# Editing a minibinder against an NTF2-related export protein

The target is the NTF2-related export protein of *Tieghemiomyces parasiticus*, or possibly one domain of it.

Target sequence: MANVPPLAAVAERDARAFVDLYYQTADTDPAALHRFYTDTSLIVANGHGYQGFAQYYTQALQPLATSSHEVQGFDAQPLAAWNAPLPASAPCNVLVQVSGVVQYGSTVESRPFTHSFLLTPNPTTPGTLYISNASFRLV

Starting 75-residue binder: SFYYEYFEIDDFNVVIFIFKDGIAVYIYDKKRKEYIPFEAENNDAEEALKDMNDEKLKKIIKSKIKEYLEKLKKS

Predicted complex (target, then binder):
């Protein structure tokens, strides 16, 4: 059998790629972020709640000037029992927490942000994940 | 919604995100601690993935890794 890496190492490895893609997309084509969500996703941004990416995009993202995010750190935590056998093929829920700074438009001012995501297996599309919950906060 | 696939090729970690309307490929060089350039659209890689042809997909990625390593030798 091939070595199975520890669950935390798998979560961090995969979360780095997700975080890089998420903010690359956010900074170049925020409408394409829909790829990560469903219409059942619950999103909070700066205290305002949205259901589904379409509402979030139209009301919160589309009015913003082009963003430039700099991720300064992230943590990823698989939400599985620590001592349970690791199913090699089954995804688990993953909590991803990000901190960094963001600039909008041509301003030189960076604003600190925190961002959390819950990546969840999609029950209607087996084998896929989506962001079931997200929270964005300018600090 | 999205799938992702993970595999290793030598000292490189490869993550592929699969969306309904496309893919994104991340190839990470563990020795140099950097991502290597990969074209955002690669029709051959998308076709290999649709055909569930892991060997063809790995061949495409190995070719990109070889190209990257050859450029490093010329710098």
């Amino acid at each position: 059998m091939a070595n199975v890496p520890p669950l935390a190492a798998v979560a961090e490895r995969d979360a780095r790629a997700f975080v890089d893609l998420y903010y690359q997309t956010a900074d170049t084509d925020p409408a394409a972020l829909h790829r990560f969500y469903t219409d059942t996703s619950l999103i909070v941004a700066n205290g305002h709640g949205y259901q589904g990416f379409a509402q979030y995009y139209t009301q919160a993202l589309q009015p913003l000037a082009t963003s430039s995010h700099e991720v300064q750190g992230f943590d990823a935590q698989p939400l599985a029992a620590w001592n349970a056998p690791l199913p090699a093929s089954a995804p688990c829920n993953v909590l991803v927490q990000v901190s960094g700074v963001v600039q909008y438009g041509s301003t030189v001012e960076s604003r600190p942000f925190t961002h959390s995501f819950l990546l969840t297996p999609n029950p209607t599309t087996p084998g896929t994940l989506y962001i079931s919950n997200a929270s964005f906060r300018l600090v | 919604s999205f799938y992702y696939e993970y595999f290793e090729i030598d000292d490189f970690n490869v993550v592929i995100f699969i969306f309904k309307d496309g893919i994104a490929v991340y190839i990470y060089d563990k020795k140099r601690k950097e991502y290597i350039p990969f074209e955002a659209e690669n029709n051959d890689a998308e076709e290999a993935l649709k055909d569930m042809n892991d060997e063809k997909l790995k061949k495409i990625i190995k070719s990109k890794i070889k190209e990257y390593l050859e450029k490093l030798k010329k710098s």

The target's site comprises a helical face from Arg13 to Gln24, the segment from His34 to Thr38, and a loop leading into the strand at Leu129 and Tyr130. The binder meets it mainly with its strands.

All structures and outcomes are computed, with a model scoring each interface, and nothing is measured. Each round edits the parent, the best binder so far.

## Round 1: p.Ser1Gly

Binder Ser1, in the terminal loop, makes backbone hydrogen bonds with target Arg35 and Tyr37 and also bonds to Asn122. What does glycine do here?

Result: The predicted effect is negative, and the parent stays. No reliable pose emerges, so the contacts offer no explanation.

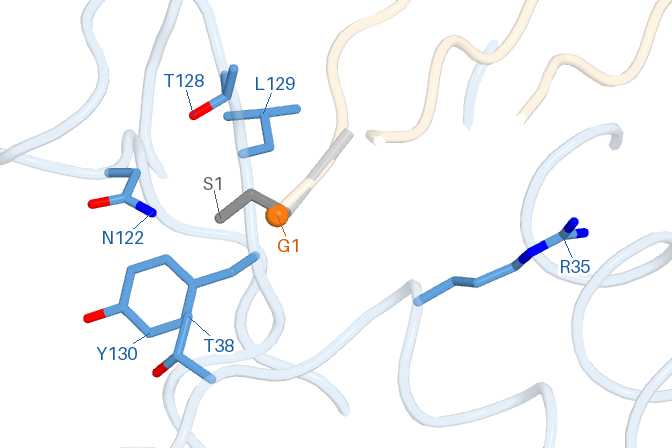
p.Ser1Gly near target Arg35 and Asn122, with the old side chain gray, the new one orange and target residues blue. The close-ups each come from a single predicted structure, whose polar contacts are dashed; the text counts only contacts that most of the models share.

## Round 2: p.Tyr26Val

In the binder's third strand, Tyr26 lies against target Asp20 and Leu21 and hydrogen-bonds to Gln24 and the Leu21 backbone. How does valine compare?

Result: The modelled interface improves greatly, making this the parent. Val26 touches target Ala17 and Asp20, while binder Tyr28 and Tyr35 gain contact with target Arg16. A compact, strand-favoring side chain probably lets the sheet settle against the helix, outweighing the lost hydrogen bonds.

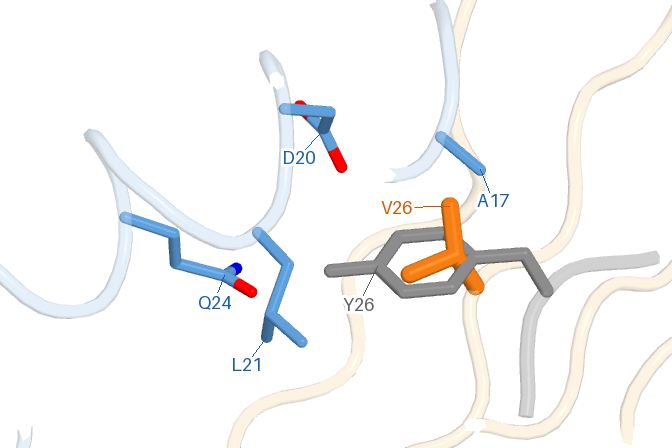
p.Tyr26Val with target Ala17, Asp20, Leu21 and Gln24.

## Round 3: p.Asn13Leu + p.Phe19Tyr + p.Tyr35His

Binder Asn13 grazes target Arg13, Phe19 rests against target Leu21, Arg35 and Phe36, and Tyr35 contacts target Arg16 and Asp20. How does the combination fare?

Result: It is far inferior by the score and is dropped. The pose is uncertain. A hydroxyl at 19 may suit its largely nonpolar surroundings poorly, but any of the edits could be responsible.

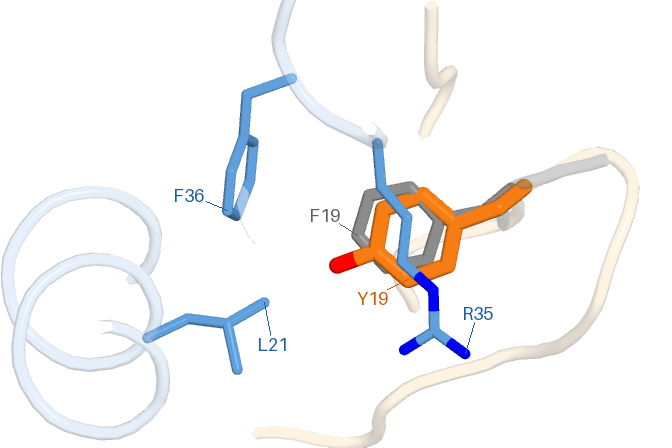
p.Phe19Tyr with target Leu21, Arg35 and Phe36.

## Round 4: p.Phe17Met + p.Ala24Ile

Binder Phe17, in the second strand, covers target Ala17, Phe18 and Leu21. Ala24, in the third, also touches target Leu21. What follows from redistributing this hydrophobic bulk?

Result: The variant underperforms badly in silico and is discarded, with no dependable placement. Methionine may fill the ring's space poorly, or isoleucine may crowd target Leu21.

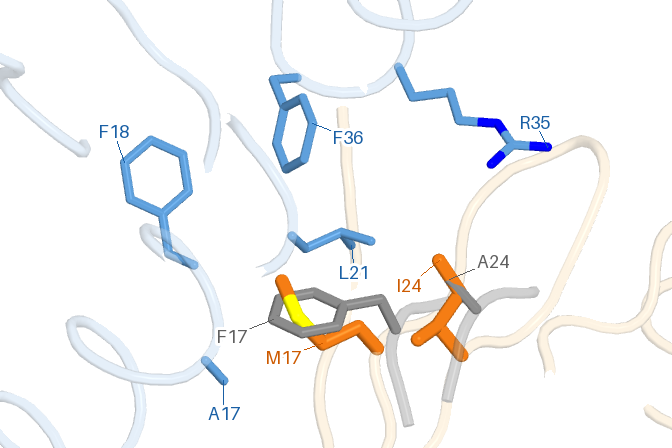
p.Phe17Met + p.Ala24Ile with target Ala17, Phe18 and Leu21.

## Round 5: p.Phe2Leu + p.Phe17Leu

Binder Phe2, in the first strand, contacts target Phe36 and Leu129 and pairs with the latter's backbone. Phe17 covers target Ala17, Phe18 and Leu21. How do leucines compare?

Result: The pair is predicted to be strongly deleterious, so the parent stands. The model cannot place the binder convincingly, which suggests that hydrophobicity alone is insufficient at one or both positions.

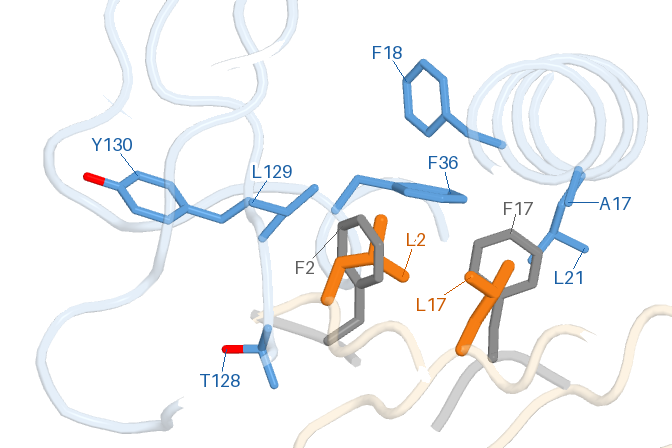
p.Phe2Leu + p.Phe17Leu with target Phe18, Leu21, Phe36 and Leu129.

## Round 6: p.Tyr4Trp + p.Asp21Ala + p.Tyr35Glu

Binder Tyr4 hydrogen-bonds to target Asp14 and touches Leu129. The binder's loop residue Asp21 forms a salt bridge with target Arg35, and its Tyr35 meets target Arg16 and Asp20. What is the net effect?

Result: The modelled interface deteriorates sharply, no trustworthy pose remains, and the edits are dropped. Repulsion between the new glutamate and target Asp20 is one possible cause among several.

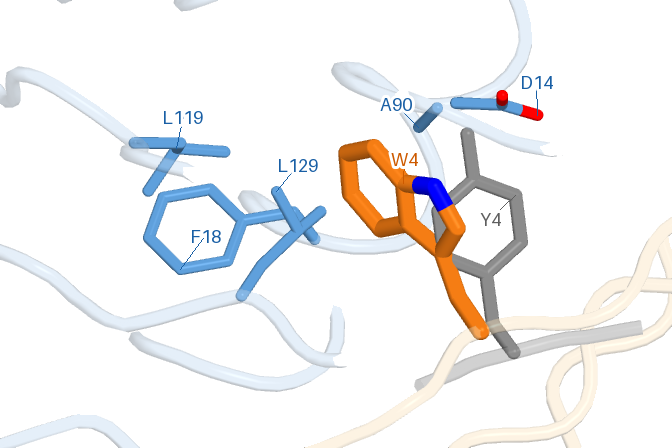
p.Tyr4Trp with target Asp14, Phe18 and Leu129.

## Round 7: p.Phe19Leu + p.Tyr35His

Binder Phe19 sits against target Leu21, Arg35 and Phe36, and Tyr35 against target Arg16 and Asp20. What happens when both shrink?

Result: The predicted effect is strongly negative, and the parent is retained. With the pose unresolved and histidine at 35 shared with round 3, position 19 cannot be blamed alone.

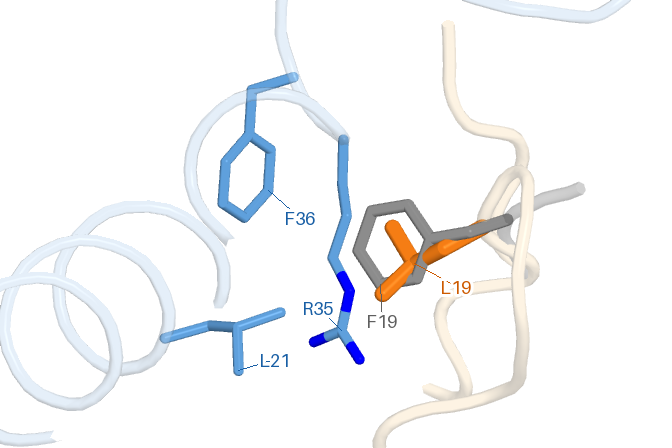
p.Phe19Leu with target Leu21, Arg35 and Phe36.

## Round 8: p.Phe2Tyr + p.Phe17Arg + p.Phe38Tyr

Binder Phe2 touches target Phe36 and Leu129, Phe17 covers target Ala17, Phe18 and Leu21, and Phe38 has no steady partner. What does added polarity do?

Result: By the score, this variant is far inferior and is set aside. It has no credible pose, plausibly because burying arginine against a nonpolar patch is costly.

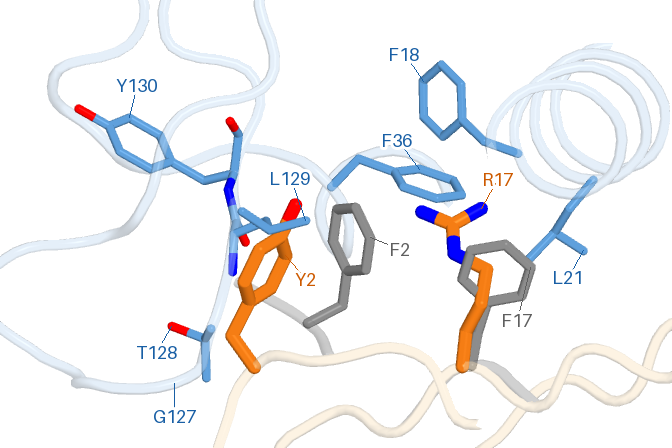
p.Phe2Tyr + p.Phe17Arg, laid onto the parent's pose, with target Phe18, Leu21, Phe36 and Leu129.

## Round 9: p.Val15Ala + p.Val26His

Both binder valines touch target Ala17, and Val26 also meets Asp20. What happens when one shrinks and the other grows?

Result: The variant underperforms in silico and is not kept. Ala15 only brushes target Ala17. His26 contacts target Asp20, Leu21 and Gln24 much as tyrosine did, and the gains at target Arg16 from round 2 disappear. A ring at 26 may prop the sheet away, though alanine could contribute.

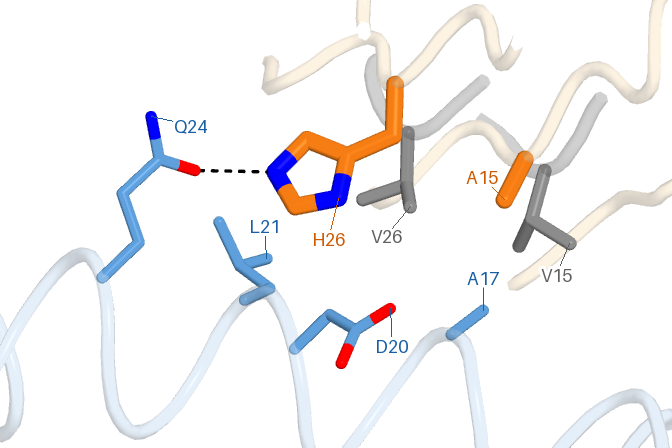
p.Val15Ala + p.Val26His with target Ala17, Asp20, Leu21 and Gln24.

## Round 10: p.Tyr4Met

Binder Tyr4, in the first strand, hydrogen-bonds to target Asp14 and lies against it and Leu129. How does methionine compare?

Result: The edit is predicted to be neutral, and the parent stays. Met4 keeps only the packing against target Asp14, while binder Tyr3 gains target Gly127. The hydrogen bond appears dispensable.

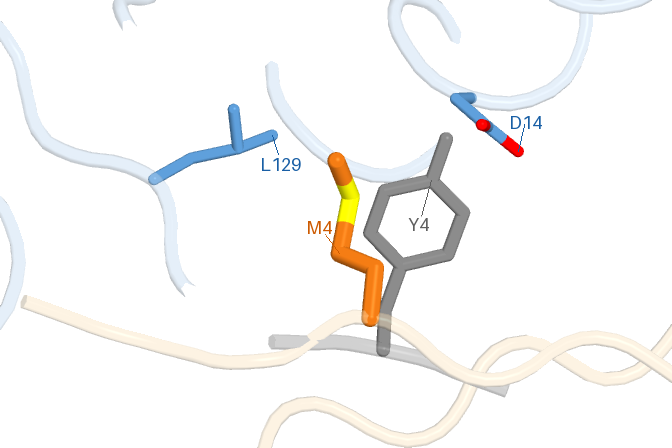
p.Tyr4Met with target Asp14 and Leu129.

## Round 11: p.Phe17Leu + p.Phe19Leu

These binder rings flank target Leu21, with Phe17 also reaching target Ala17 and Phe18, and Phe19 reaching target Arg35 and Phe36. What do two leucines do?

Result: The modelled interface deteriorates severely, and the pair is rejected. No firm pose is found. Smaller side chains probably leave this hydrophobic patch underfilled.

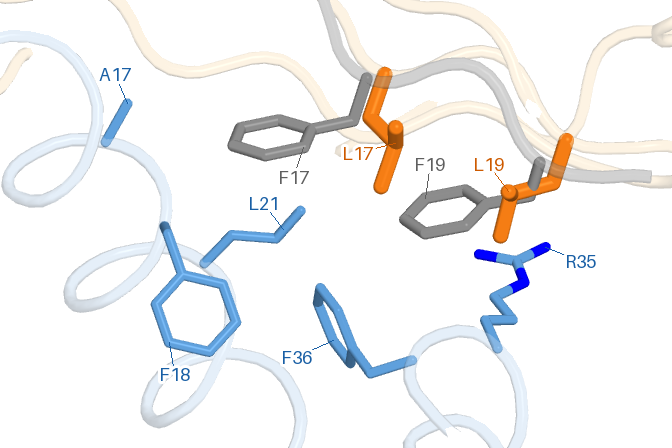
p.Phe17Leu + p.Phe19Leu, laid onto the parent's pose, with target Phe18, Leu21 and Phe36.

## Round 12: p.Phe17Tyr + p.Ala24Leu

Binder Phe17 contacts target Ala17, Phe18 and Leu21, and Ala24 shares Leu21. What happens when both grow?

Result: A strongly deleterious effect is predicted, so neither edit is kept. The placement is unreliable. As in round 4, crowding at 24 cannot be separated from the change at 17.

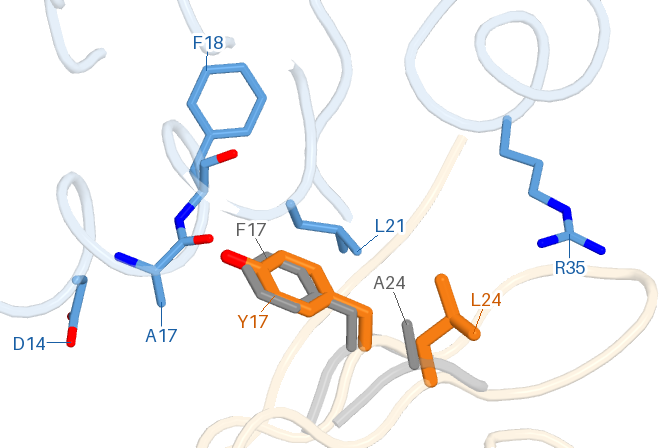
p.Phe17Tyr + p.Ala24Leu with target Ala17, Phe18 and Leu21.

## Round 13: p.Phe2Leu + p.Tyr4Phe + p.Phe17Val

Binder Phe2 meets target Phe36 and Leu129, Tyr4 bonds to target Asp14, and Phe17 covers target Ala17, Phe18 and Leu21. How does trimming all three turn out?

Result: The variant falls far below the parent by the score and is dropped, its pose undetermined. Given round 10, the lost rings are likelier causes than the lost hydroxyl.

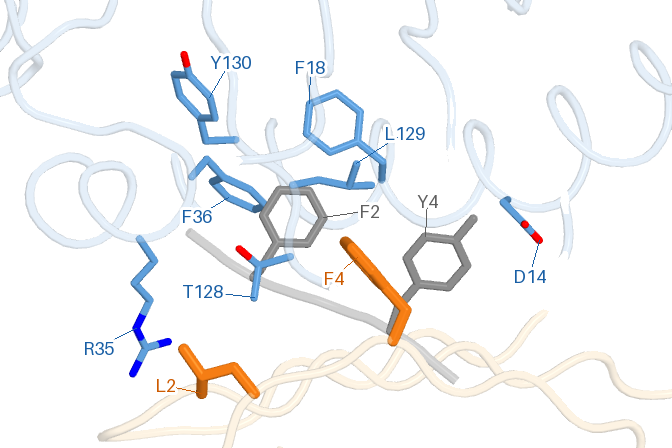
p.Phe2Leu + p.Tyr4Phe, laid onto the parent's pose, with target Asp14, Phe36 and Leu129.

## Round 14: p.Tyr6Gln + p.Phe19Asp + p.Tyr28Gln

Binder Tyr6 lies against target Arg13, Tyr28 against target Arg16, and Phe19 against target Leu21, Arg35 and Phe36. How do polar replacements fare?

Result: The predicted effect is heavily negative, and the parent remains. No convincing complex forms in the model. Aspartate probably suits the nonpolar patch poorly, and glutamines offer the arginines less flat surface.

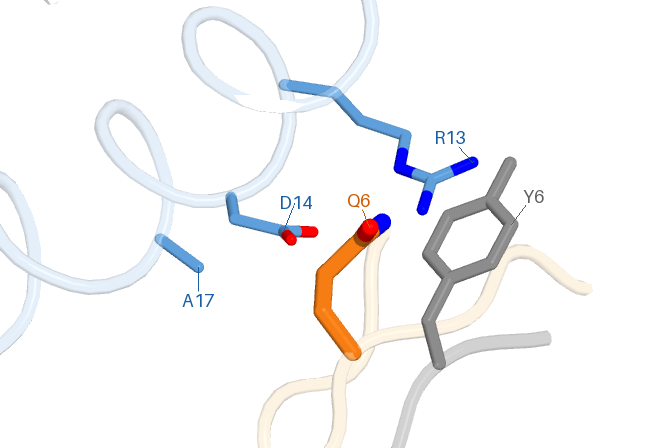
p.Tyr6Gln with target Arg13, Asp14 and Ala17.

## Round 15: p.Val15His + p.Tyr35Lys

Binder Val15 touches target Ala17. Tyr35, in the fourth strand, rests on target Arg16 and Asp20 and bonds to the Arg16 backbone. What do histidine and lysine bring?

Result: This variant outperforms the parent in silico and replaces it. His15 spans target Arg13 and Ala17, and Lys35 lies against target Asp20. Binder Tyr28 gains a hydrogen bond to target Asp20, and Asp21 one to target His34, although Tyr3, Tyr4 and Val26 lose some packing. Broader coverage and complementary charge may both help, but neither edit is isolated.

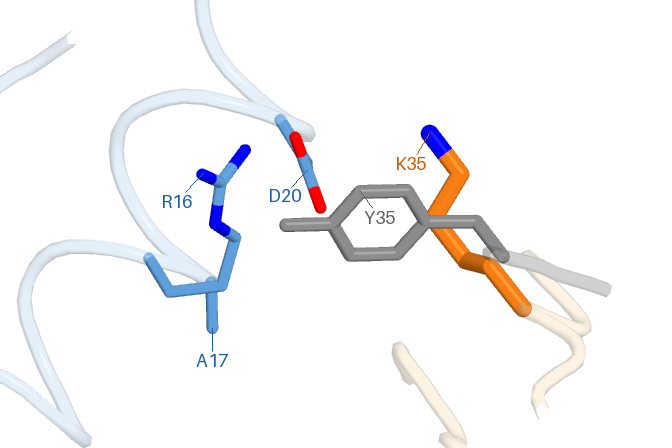
p.Tyr35Lys with target Arg16, Ala17 and Asp20.

## Round 16: p.Phe2Glu + p.Phe17Leu

Binder Phe2 contacts target Phe36 and Leu129, while Phe17 covers target Ala17, Phe18 and Leu21. What do glutamate and leucine do here?

Result: The modelled interface deteriorates greatly, and the edits are discarded. The binder adopts a different pose, with Glu2 against target Leu21 and Leu17 against target Leu21, Gln24 and Thr25. This suggests that one or both rings help fix its position.

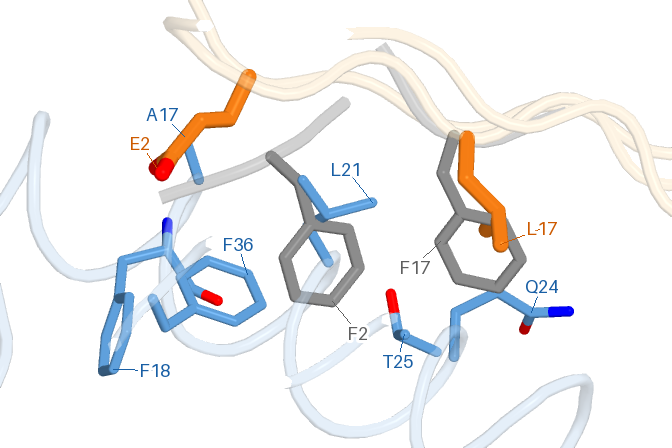
p.Phe2Glu + p.Phe17Leu, with the parent laid onto the new pose, near target Leu21, Gln24 and Thr25.

## Round 17: p.Asp21Ser + p.Glu41Lys + p.Leu72Ile

Binder Asp21 forms a salt bridge with target Arg35 and a hydrogen bond with His34. Glu41 grazes target Arg35, and the helical Leu72 grazes target Thr128. What is the combined effect?

Result: The score is essentially unchanged, and the parent stays. Ser21 only brushes target Arg35, the other new residues have no steady partners, and binder Tyr3 gains target Gly127 and Thr128. The salt bridge may add little, or that gain may offset its loss.

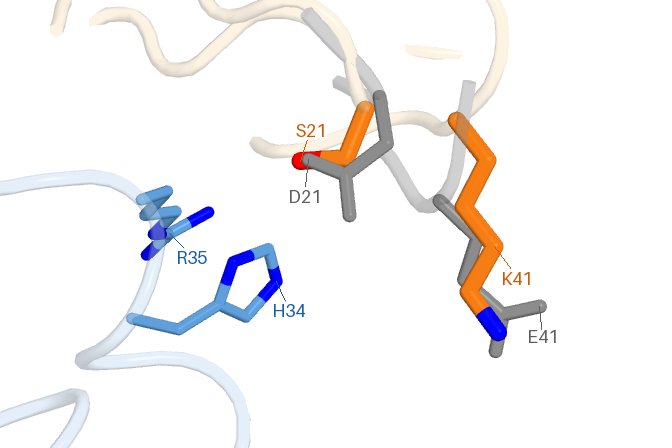
p.Asp21Ser + p.Glu41Lys with target His34 and Arg35.

## Round 18: p.Ser1Gly + p.Pro37Ile + p.Met52Ile

Binder Ser1 bonds to target Arg35, Tyr37 and Asn122. Pro37, in the fourth strand, touches target Gln24, and Met52 has no steady target contact. How does this set fare?

Result: It is superior by the score and becomes the parent. Gly1 keeps the backbone bonds but loses target Asn122. Ile37 reaches target Asp20 as well as Gln24, Ile52 makes no steady contact, and Val26 regains target Ala17. Isoleucine suits a strand better than proline and may explain the gain, though this is not isolated. Since glycine alone was unfavorable in round 1, it may simply be tolerated here.

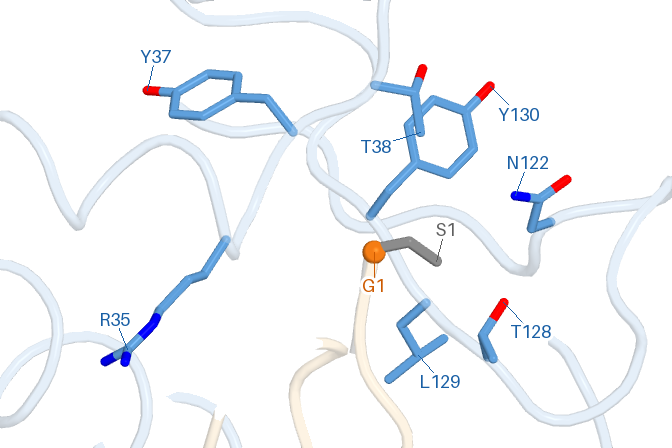
p.Ser1Gly with target Arg35, Tyr37 and Asn122.

## Round 19: p.His15Asn + p.Tyr28Val

Binder His15 spans target Arg13 and Ala17. Tyr28 lies on target Arg16 and Ala17 and hydrogen-bonds to Asp20 and the Arg16 backbone. What do smaller residues do?

Result: The pair is predicted to be strongly deleterious and is not kept. Asn15 retains only target Ala17, Val28 has no steady contact, and Val26 loses target Ala17. The shorter side chains probably leave this part of the helix uncovered.

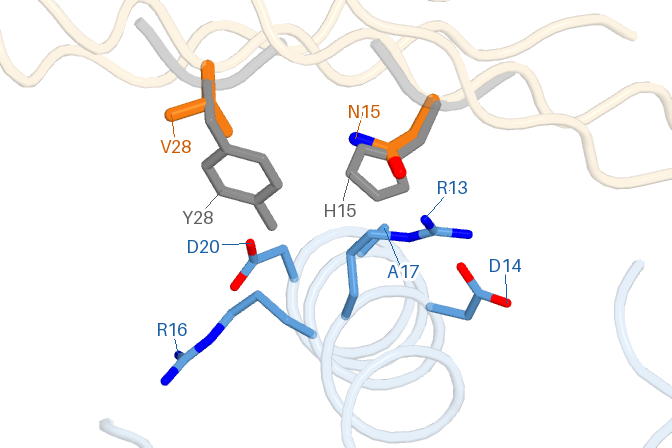
p.His15Asn + p.Tyr28Val with target Arg13, Arg16, Ala17 and Asp20.

## The final design

The best design comes from round 18 and carries p.Ser1Gly + p.Val15His + p.Tyr26Val + p.Tyr35Lys + p.Pro37Ile + p.Met52Ile. It is far superior to the start by the score, with a confidently predicted interface in which binder Lys35 and Glu39 form salt bridges with target Asp20 and Arg35, respectively.

Final sequence: GFYYEYFEIDDFNVHIFIFKDGIAVVIYDKKRKEKIIFEAENNDAEEALKDINDEKLKKIIKSKIKEYLEKLKKS

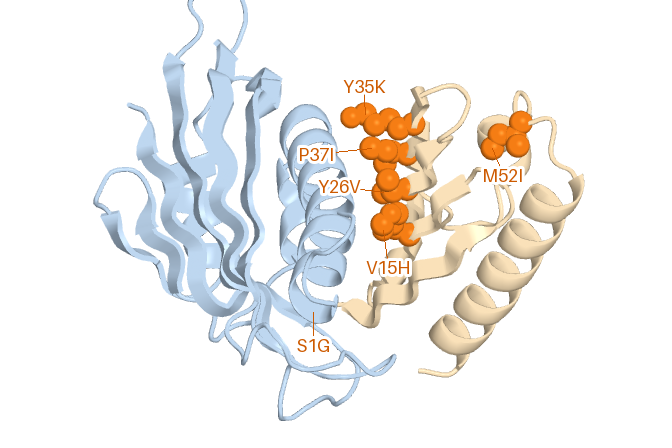
The final complex, with the target pale blue, the binder pale orange and side chains that differ from the start as orange spheres.

## What this target wants

The predictions favor phenylalanines at binder positions 2, 17 and 19, covering target Phe18, Leu21, Phe36 and Leu129, with backbone hydrogen bonds from positions 1 and 2 alongside. Every variant replacing one of these rings fares far worse, although each carries other edits too.

Along the target helix, the predictions most clearly favor compact valine at binder position 26. With less certainty, they favor small alanine at 24, histidine at 15 near target Arg13, tyrosine at 28 across target Arg16 and Asp20, and lysine at 35 and isoleucine at 37 beside target Asp20. Binder positions 4 and 21 appear more forgiving.

The predictions argue against smaller or charged residues on the hydrophobic patch, a ring at 26, extra bulk at 24 and shortening the side chains at 15 and 28 together.